This antibody covers one end of its target, a NifU domain protein from Campylobacter avium. The surface is made of the N-terminal loop, the helix that follows it, and a nearby patch from later in the chain.

Target sequence: MIPFSDEELVEPVKNTLAKQLHILERDGGGLEFLGVKQGVVYVRLTGACKSCVASETTLKHSLQRQLRIDIHPDLSIVNLSGGKDEFERL

Starting antibody variable domains: VH: QVQLVQSGAEVRKPGASTKVSCKASGYTFTDYYMHWVRQAPGQGLEWMGIINPKDGRTTYAQKLQGRVTMTRDTSTSTVYMELSSLRSEDTAVYYCARLIDTPRGSTWVFAYWGQGTLVTVSS VL: QSVLTQPSSVSGTPGQRVTISCSGSSSNIGNSYVNWYQQLPGTAPKLLIYGNNKRPSGVPDRFSGSKSGTSASLAISGLQSEDEADYYCAAIDFSQSSLVFGGGTKLTVL

Predicted structure:
């Protein structure tokens, strides 16, 4: 059970992702935070890593691990290549 | 009006269990999480855990994990907190608390409190 | 020991402004909203401030809250004798998946 609402999760998620962004940027990658819905963190991965499937999978799992360490073990992360428009349709 | 009415004071011996009830009225019982908070005599507030009355799922404070069980009965709009293997340091007033009415989904803001239940653990 | 640090007591005279501090960390106040509870002797706590600085209905506007970084403050202006109570700050601590309280501050009105 995640005992936090989506609204309560926004700030801690943004802070954890911001810490990881420095690492992504050194490797030519980028990240756009889209939102949180029902305990799932939605992002759009951008930059050099978006066309590299193995690298994208590794980065997604690393972000998810850090979210689970910092905030809650039941959090998950999803990359939405369609970005904000795709997130709003969820 | 939202009301939370708790069961009466209890005296227990070390090693026993206690089960405190909190009957809710004045709102849709399953729409709001319920929390339990305790306060030892002359001490501050300590959060114990949260229950979702819709499905019965819980999260407990780490220091109480394994000794606390929270349940609910939707037919009577009542939540229960049971604490086992009681010690003298468990002597406290136990409160149930319901979150604030808000479209913002604040699940950790306690706007409504029960009257409190004193549980005394002594030999 | 409480996770959030408050002074154990503060005092003031009627009409004065007093403040109560609350110090936490990046895992709690730095990542979440701060709430304040008032507890009159022999009673259950009462929500005084939520969302750092918002007052629920029925709480006078002489009570105000603020937050900066990992610290929060409750201010009481126009101090009155009925303000004599214990005051607790609270915030979500994500590292513990819990709510944490300050140790409480006893306000004495002289």
């Amino acid at each position: 059970m995640i005992p936090f609402s989506d609204e309560e999760l926004v700030e801690p998620v943004k802070n954890t992702l911001a810490k990881q962004l420095h690492i992504l940027e050194r490797d030519g990658g980028g990240l756009e935070f889209l939102g949180v819905k029902q305990g799932v963190v939605y992002v759009r991965l951008t930059g050099a890593c978006k066309s590299c499937v193995a690298s994208e999978t590794t980065l997604k799992h690393s972000l998810q691990r850090q979210l689970r360490i910092d905030i809650h073990p039941d959090l998950s992360i999803v990359n939405l290549s369609g970005g904000k428009d795709e997130f709003e349709r969820l | 009006q939202v009301q939370l009415v708790q069961s009466g004071a209890e005296v227990r011996k070390p090693g026993a269990s206690t089960k405190v009830s909190c009957k809710a009225s004045g709102y849709t019982f399953t729409d709001y999480y319920m929390h339990w908070v305790r306060q030892a005599p002359g001490q501050g507030l300590e959060w114990m855990g949260i229950i979702n009355p819709k499905d019965g799922r819980t999260t407990y404070a780490q220091k109480l994990q394994g000794r606390v069980t929270m349940t609910r009965d939707t037919s009577t709009s009542t939540v229960y907190m049971e604490l086992s293997s009681l010690r003298s340091e468990d002597t406290a007033v136990y409160y149930c608390a319901r979150l604030i009415d808000t479209p913002r989904g604040s699940t950790w803001v306690f706007a409504y409190w029960g009257q409190g239940t004193l549980v005394t653990v002594s030999s | 020991q409480s996770v959030l640090t408050q002074p154990s007591s503060v005092s003031g005279t009627p009409g004065q402004r007093v403040t109560i501090s609350c110090s936490g960390s990046s895992s709690n106040i730095g990542n979440s909203y701060v709430n304040w509870y008032q507890q009159l002797p022999g009673t259950a706590p009462k929500l005084l401030i939520y969302g750092n600085n918002k007052r629920p209905s029925g709480v006078p506007d002489r009570f105000s809250g603020s937050k900066s970084g990992t610290s929060a403050s409750l201010a009481i202006s126009g101090l009155q004798s009925e303000d004599e109570a214990d005051y607790y700050c609270a915030a979500i601590d994500f590292s513990q998946s819990s709510l944490v309280f300050g140790g409480g501050t006893k306000l004495t009105v002289l």

All structures and binding changes here are computed, and none has been confirmed by measurement. Each mutant is compared with the parent sequence, meaning the best design so far. Numbering is sequential along each chain. Antibody residues are marked heavy or light, and unmarked residues belong to the target.

What happens with serine in place of light Asn31, which rests against Pro12 and hydrogen-bonds to Asn15 on the target's helix?

Prediction: Binding is essentially unchanged, and the parent sequence stays. Serine makes both contacts, so a small hydroxyl seems able to stand in for the amide.

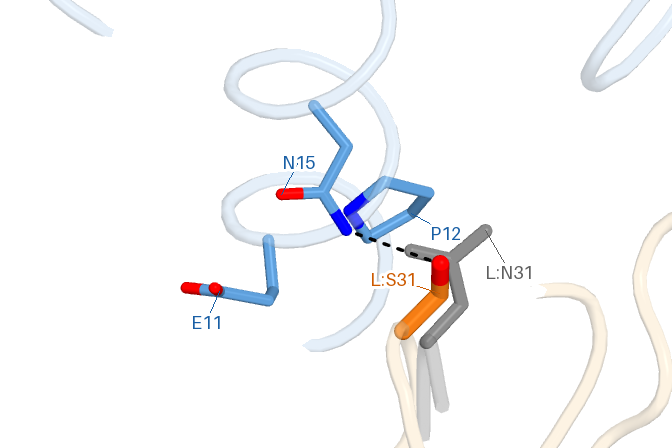
Serine in place of light Asn31 near Glu11, Pro12 and Asn15, with the old side chain gray, the new one orange and target residues blue. Throughout, dashed lines are the polar contacts of just the one model drawn; the text goes by what most predictions agree on, which may be fewer bonds.

What about aspartate in place of heavy Asn52, asparagine in place of heavy Trp108 and phenylalanine in place of light Leu99? Only the tryptophan has steady contacts, lying against Pro3 and Phe4 and hydrogen-bonding to the Pro3 backbone.

Prediction: This mutant outperforms in silico and becomes the parent sequence. Light Phe99 now covers Pro3 and Phe4, heavy Asn108 bonds to Glu8 through its backbone, and heavy Asp52 grazes Met1. Heavy Thr107 also settles against Ser5. One aromatic ring may be taking over from another, though no single swap can be credited.

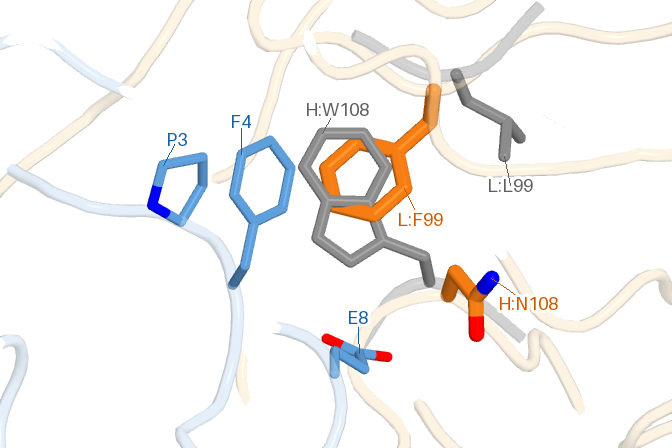
Asparagine in place of heavy Trp108 and phenylalanine in place of light Leu99, with Pro3, Phe4 and Glu8.

How does the design respond to asparagine in place of heavy Tyr33, whose ring sits against Met1?

Prediction: Predicted affinity decreases. Asparagine hardly reaches Met1, and heavy Thr107 loses its contact with Ser5 and hydrogen bonds to Pro3 and Glu8. The broad ring probably both cradles the methionine and helps position the third heavy loop.

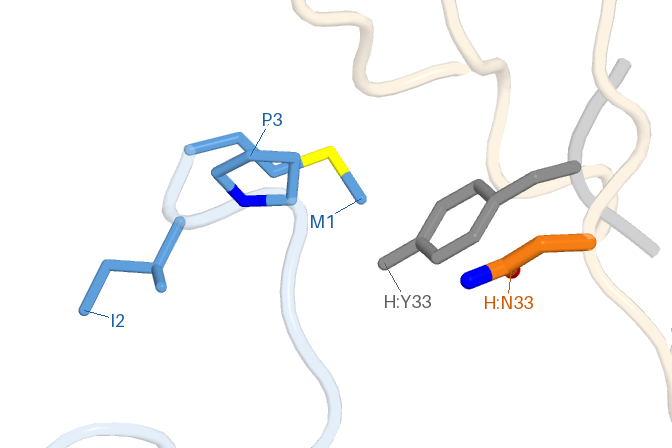
Asparagine in place of heavy Tyr33, with Met1, Ile2 and Pro3.

What follows from glutamate in place of heavy Arg57, proline in place of heavy Gly105 and tyrosine in place of light Phe94? The arginine touches Met1, the glycine backbone bonds to Ser5, and the phenylalanine nestles among Phe4, Pro12 and Ile71.

Prediction: The predicted effect is strongly negative, and the complex cannot be modelled with confidence. A reversed charge, a stiffened backbone or a hydroxyl in a greasy site could each be responsible.

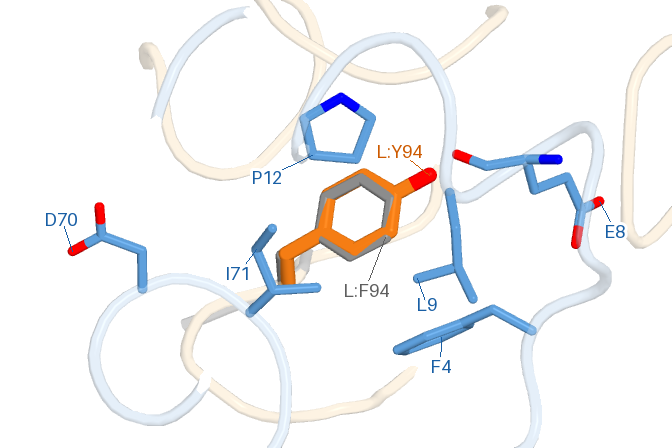
Tyrosine in place of light Phe94, laid onto the earlier design's pose, with Phe4, Glu8, Leu9, Pro12, Asp70 and Ile71.

And lysine in place of heavy Asp52, leucine in place of heavy Asn108 and asparagine in place of light Phe94? These residues respectively brush Met1, bond to Glu8 and lie among Phe4, Pro12 and Ile71.

Prediction: The combination is expected to hurt badly, and no reliable binding arrangement emerges. Trading a ring for a small amide in nonpolar surroundings is a plausible cause, but the other swaps may contribute.

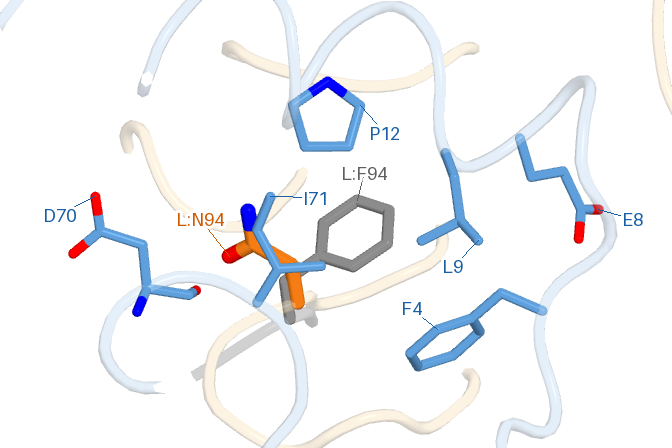
Asparagine in place of light Phe94, laid onto the earlier design's pose, with Phe4, Glu8, Leu9, Pro12, Asp70 and Ile71.

What does glutamine do in place of heavy Leu99, a residue at the base of the third heavy loop with no steady target contact?

Prediction: The swap is expected to help, and it enters the parent sequence. Glutamine makes no steady contact either, so the interface does not explain the gain. An influence on loop shape is one possibility.

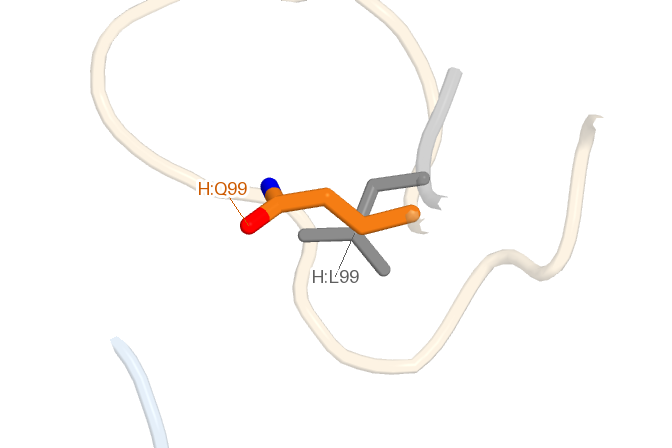
Glutamine in place of heavy Leu99, with no target residue close enough to draw.

What comes of histidine in place of heavy Arg104, proline in place of heavy Gly105 and valine in place of light Ile92? The heavy pair skims the target around Ser5 and Glu7, while the isoleucine presses on Phe4 and Glu8.

Prediction: Predicted affinity decreases sharply. The shorter valine keeps Phe4 but loses Glu8, and the heavy pair remains peripheral. Heavy Ser106 gains a hydrogen bond to Glu8, apparently too little to offset lost packing or a constrained loop.

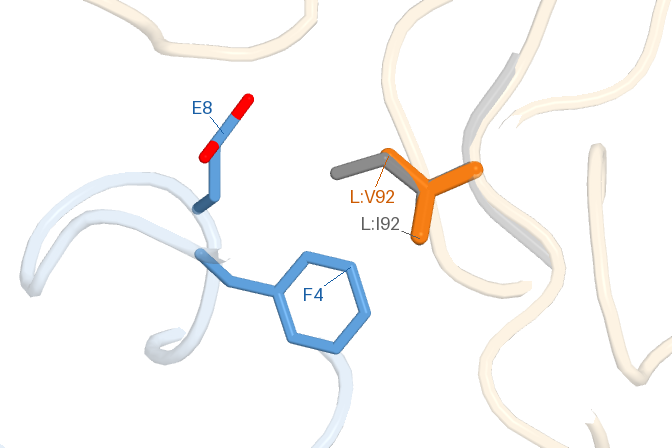
Valine in place of light Ile92, with Phe4 and Glu8.

What about alanine in place of light Ser98, which only grazes Phe4?

Prediction: The mutant comes out level in silico and is not kept. Alanine is just as marginal to the interface, suggesting that the hydroxyl contributes little.

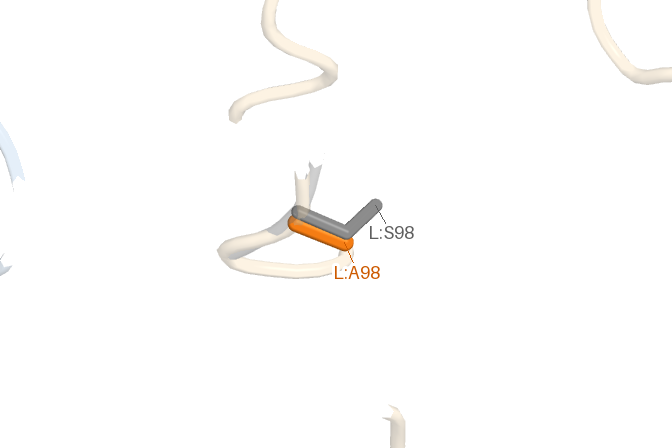
Alanine in place of light Ser98, with no target residue close enough to draw.

What happens when tryptophan returns in place of heavy Asn108, which lies against Glu8 and bonds to it through its backbone?

Prediction: The mutant underperforms in silico by a wide margin. Tryptophan keeps the Glu8 contacts, covers Pro3 and Phe4, and bonds to the Pro3 backbone. But heavy Thr107 loses hydrogen bonds to Pro3 and Glu8, and light Phe99 loses Pro3. The two rings likely compete for one space, so a residue can gain contacts at its neighbors' expense.

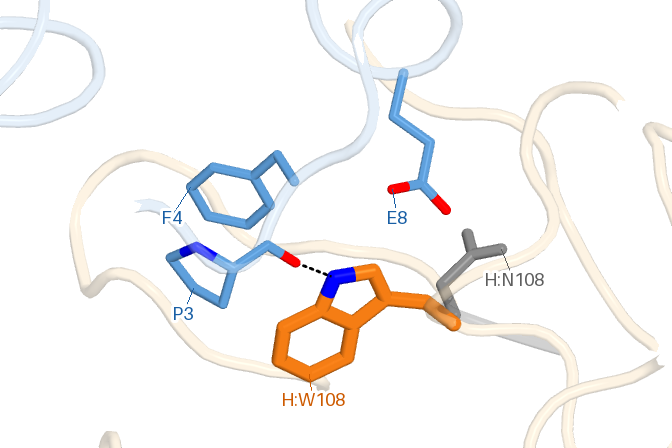
Tryptophan in place of heavy Asn108, with Pro3, Phe4 and Glu8.

How about leucine in place of light Ile92, leucine in place of light Ser97 and tyrosine in place of light Ser98? The isoleucine meets Phe4 and Glu8. Both serines brush Phe4, and light Ser97 also skims Ile71, His72 and Pro73.

Prediction: The predicted effect is negative. Light Leu92 keeps both partners, light Leu97 has no steady contact, and light Tyr98 reaches Pro3 and Phe4. Meanwhile light Phe99 loses Phe4, heavy Ile50 shifts from Pro3 to Met1, and heavy Thr107 replaces heavy Asn108 in packing against Glu8. This may be crowding again.

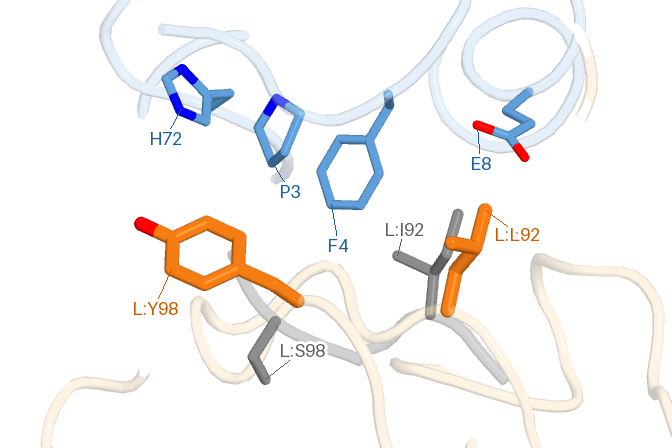
Leucine in place of light Ile92 and tyrosine in place of light Ser98, with Pro3, Phe4, Glu8 and His72.

What does leucine in place of light Ile92, the neighbor of Phe4 and Glu8, do alone?

Prediction: It is expected to hurt severely. Leucine touches the same residues, yet heavy Ile50 comes away from Pro3 and heavy Asn108 stops packing against Glu8. The isomers branch at different carbons, so shape probably matters here. The previous mutant's other swaps seem to have softened this loss.

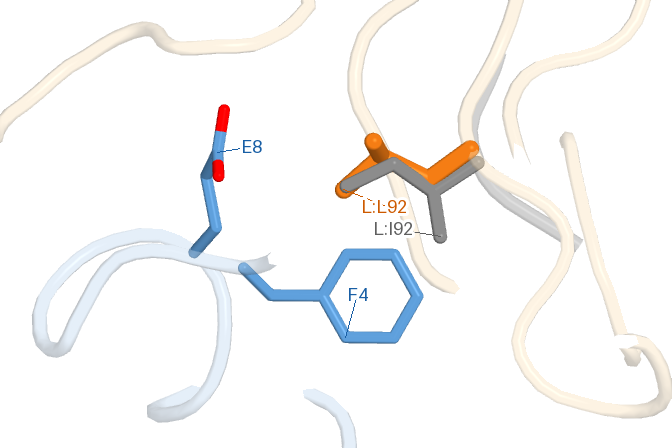
Leucine in place of light Ile92, with Phe4 and Glu8.

What results from asparagine in place of heavy Asp52, proline in place of heavy Gly105 and leucine in place of light Phe99? The aspartate now rests on Met1, the glycine skims Ser5, Glu7 and Glu8, and the phenylalanine covers Pro3 and Phe4.

Prediction: Predicted affinity decreases steeply. The proline backbone bonds to Ser5, but asparagine only grazes Met1 and leucine has no steady contact. With heavy Trp108 already gone, Pro3 and Phe4 lose their replacement ring, which may explain some of the drop.

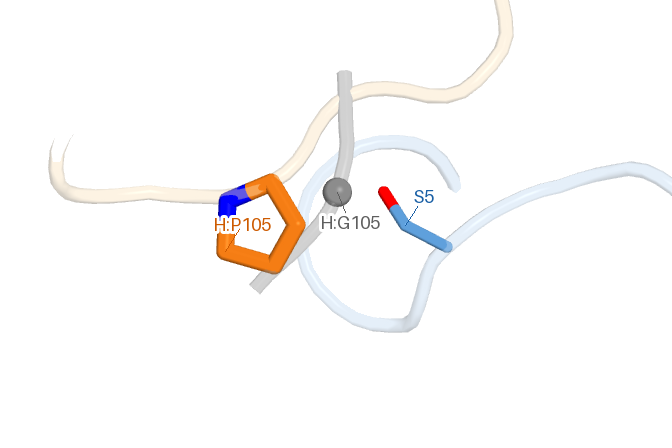
Proline in place of heavy Gly105, with Ser5.

What about serine in place of each of heavy Thr58, Thr59 and Gly105? Heavy Thr59 bonds to the Met1 backbone and lies against Pro3. The other two lightly touch Met1 and the Ser5 region, respectively.

Prediction: The predicted effect is neutral, leaving the parent sequence as it is. Heavy Ser59 keeps Pro3 without the hydrogen bond, and the other serines stay peripheral. That bond appears dispensable in this combination.

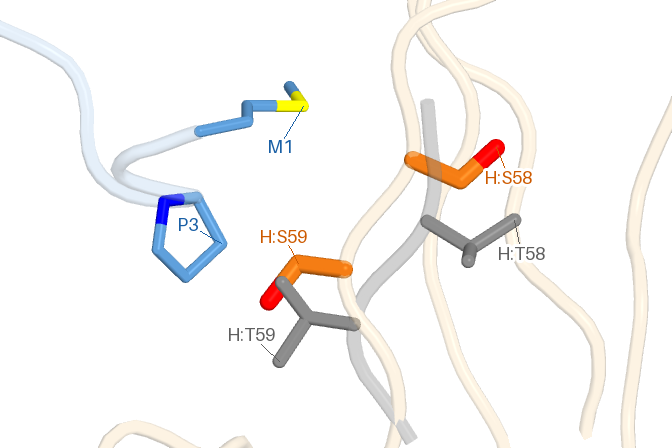
Serine in place of heavy Thr58 and Thr59, with Met1 and Pro3.

How does the antibody fare with leucine in place of heavy Gly105, asparagine in place of heavy Thr107 and proline in place of light Ile92? The glycine skims Ser5, Glu7 and Glu8, the threonine hydrogen-bonds to Pro3 and Glu8, and the isoleucine meets Phe4 and Glu8.

Prediction: It underperforms in silico. Leucine gains Glu7 and a backbone bond to Ser5, while asparagine touches Ser5 and keeps the bonds involving backbone atoms. However, the side-chain bond to Glu8 disappears, and proline retains only Phe4. A looser hold on Glu8 may outweigh the gains.

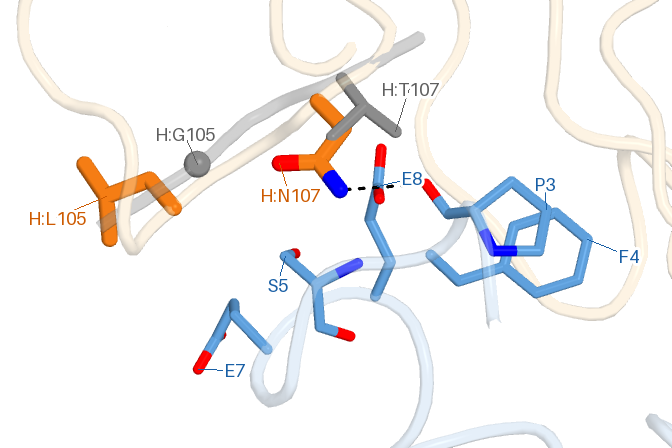
Asparagine in place of heavy Thr107 and leucine in place of heavy Gly105, with Pro3, Phe4, Ser5, Glu7 and Glu8.

What of asparagine in place of heavy Arg104, tyrosine in place of light Phe94 and valine in place of light Phe99? The arginine brushes Ser5 and Glu7. The rings flank Phe4, with light Phe94 also reaching Pro12 and Ile71, and light Phe99 reaching Pro3.

Prediction: The predicted effect is heavily negative, with no trustworthy model of the complex. Altering both rings around Phe4 plausibly undermines the hydrophobic center of the interface.

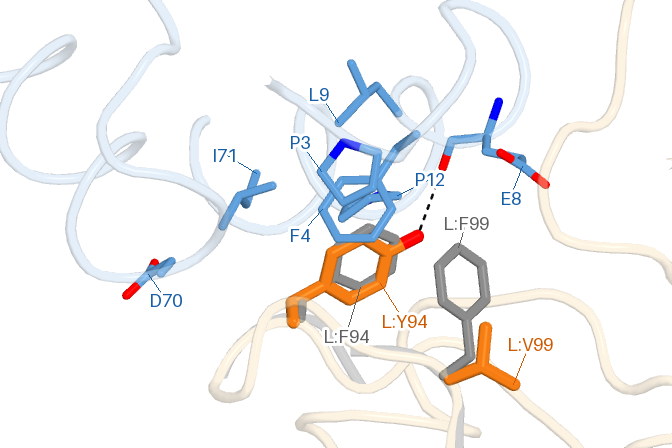
Tyrosine in place of light Phe94 and valine in place of light Phe99, with Pro3, Phe4, Glu8, Leu9, Pro12, Asp70 and Ile71.

What does threonine do in place of light Asn31, the partner of Pro12 and Asn15?

Prediction: Expected affinity holds steady, and the swap is not retained. Threonine lies against Glu11, Pro12 and Asn15 without the hydrogen bond, while light Tyr33 gains a bond to Glu7. Packing seems to serve about as well as polar bonding here.

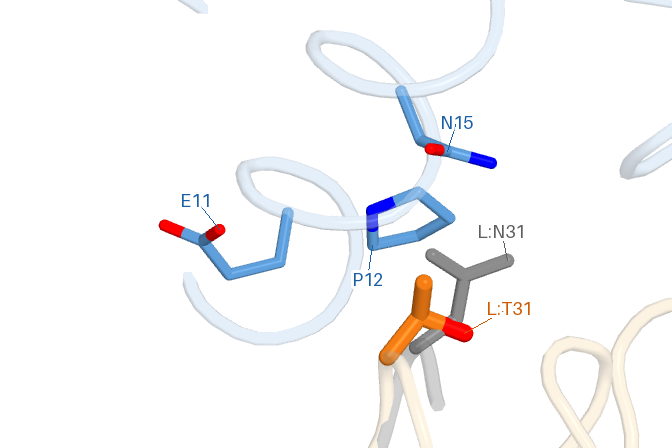
Threonine in place of light Asn31, with Glu11, Pro12 and Asn15.

What about serine in place of heavy Thr102, leucine in place of light Asn31 and alanine in place of light Ser98? The threonine has no steady contact, the asparagine meets Pro12 and bonds to Asn15, and the serine grazes Phe4.

Prediction: Predicted affinity increases, making this the parent sequence. Leucine rests against Pro12 and Asn15, while the other two contribute little direct contact. Light Ser97 gains a bond to the Ile71 backbone, heavy Ile50 picks up Met1, and light Phe94 loses Ile71. Leucine may suit the nonpolar proline ring, but it is never tested alone.

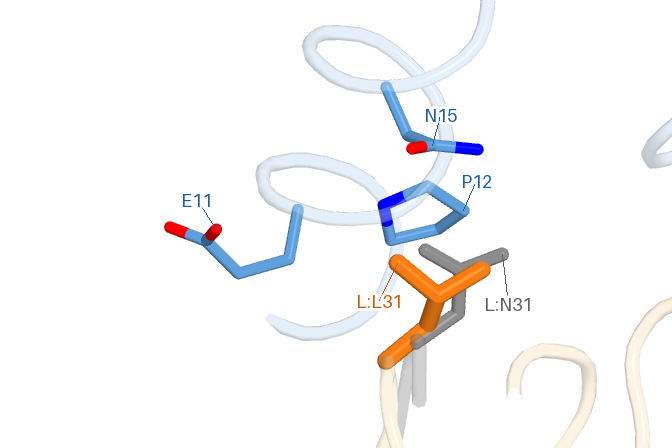
Leucine in place of light Asn31, with Glu11, Pro12 and Asn15.

What happens with glutamine in place of light Ala98, which just brushes Phe4?

Prediction: The computed difference is negligible, so alanine stays. Light Phe94 regains Ile71, but glutamine itself hardly engages the target, consistent with a position at the margin.

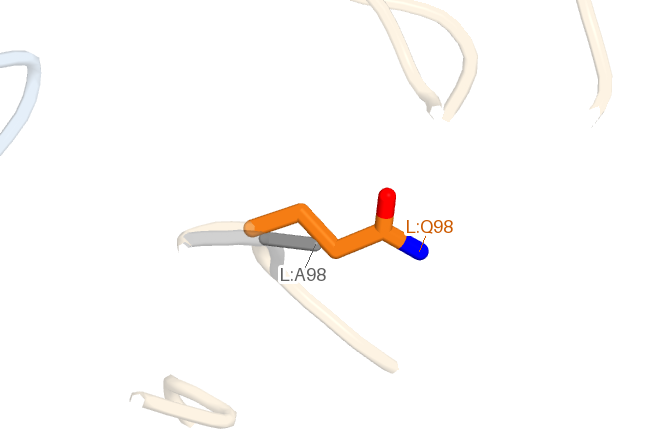
Glutamine in place of light Ala98, with no target residue close enough to draw.

The best design carries heavy Asp52, Gln99, Ser102 and Asn108, together with light Leu31, Ala98 and Phe99. It far outperforms the starting antibody in silico, and its interface is modelled with confidence.

Final sequence: VH: QVQLVQSGAEVRKPGASTKVSCKASGYTFTDYYMHWVRQAPGQGLEWMGIIDPKDGRTTYAQKLQGRVTMTRDTSTSTVYMELSSLRSEDTAVYYCARQIDSPRGSTNVFAYWGQGTLVTVSS VL: QSVLTQPSSVSGTPGQRVTISCSGSSSNIGLSYVNWYQQLPGTAPKLLIYGNNKRPSGVPDRFSGSKSGTSASLAISGLQSEDEADYYCAAIDFSQSAFVFGGGTKLTVL

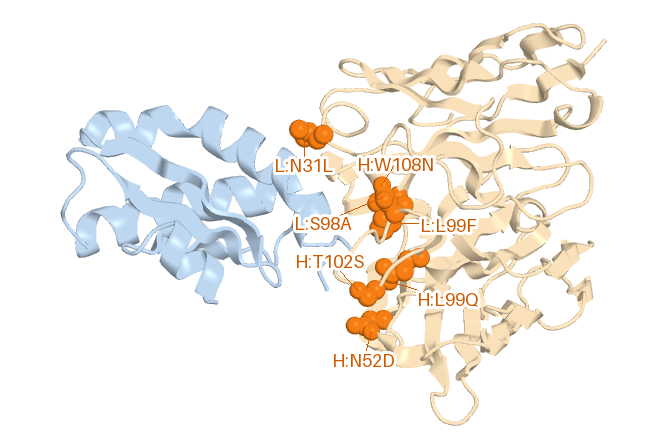
The whole final complex, with the target pale blue, the antibody pale orange and side chains that differ from the start as orange spheres.

What does this target want from a binder? The predictions favor a closely fitted nonpolar surface around Met1, Pro3 and Phe4. Met1 calls for the ring of heavy Tyr33, with heavy Ile50, Asp52, Arg57 and Thr59 alongside. Phe4 is best served by isoleucine at light 92, where even leucine is costly, and by phenylalanines at light 94 and 99, although their replacements appear only in combinations.

Along the polar stretch, the predictions favor compact hydrogen-bonding residues: heavy Thr107 for Glu8 and the Pro3 backbone, with heavy Asn108 beside it. Glutamine is preferred to leucine at heavy 99, for reasons the contacts leave open. Light 31 and 98 are more forgiving, and the best design sets leucine against Pro12 and Asn15.

The clearest thing to avoid is tryptophan at heavy 108 once light Phe99 covers Pro3 and Phe4. Polar replacements for light Phe94 and proline at heavy 105 also deserve caution. Neither is tested alone, but every mutant carrying one is predicted to bind far more weakly.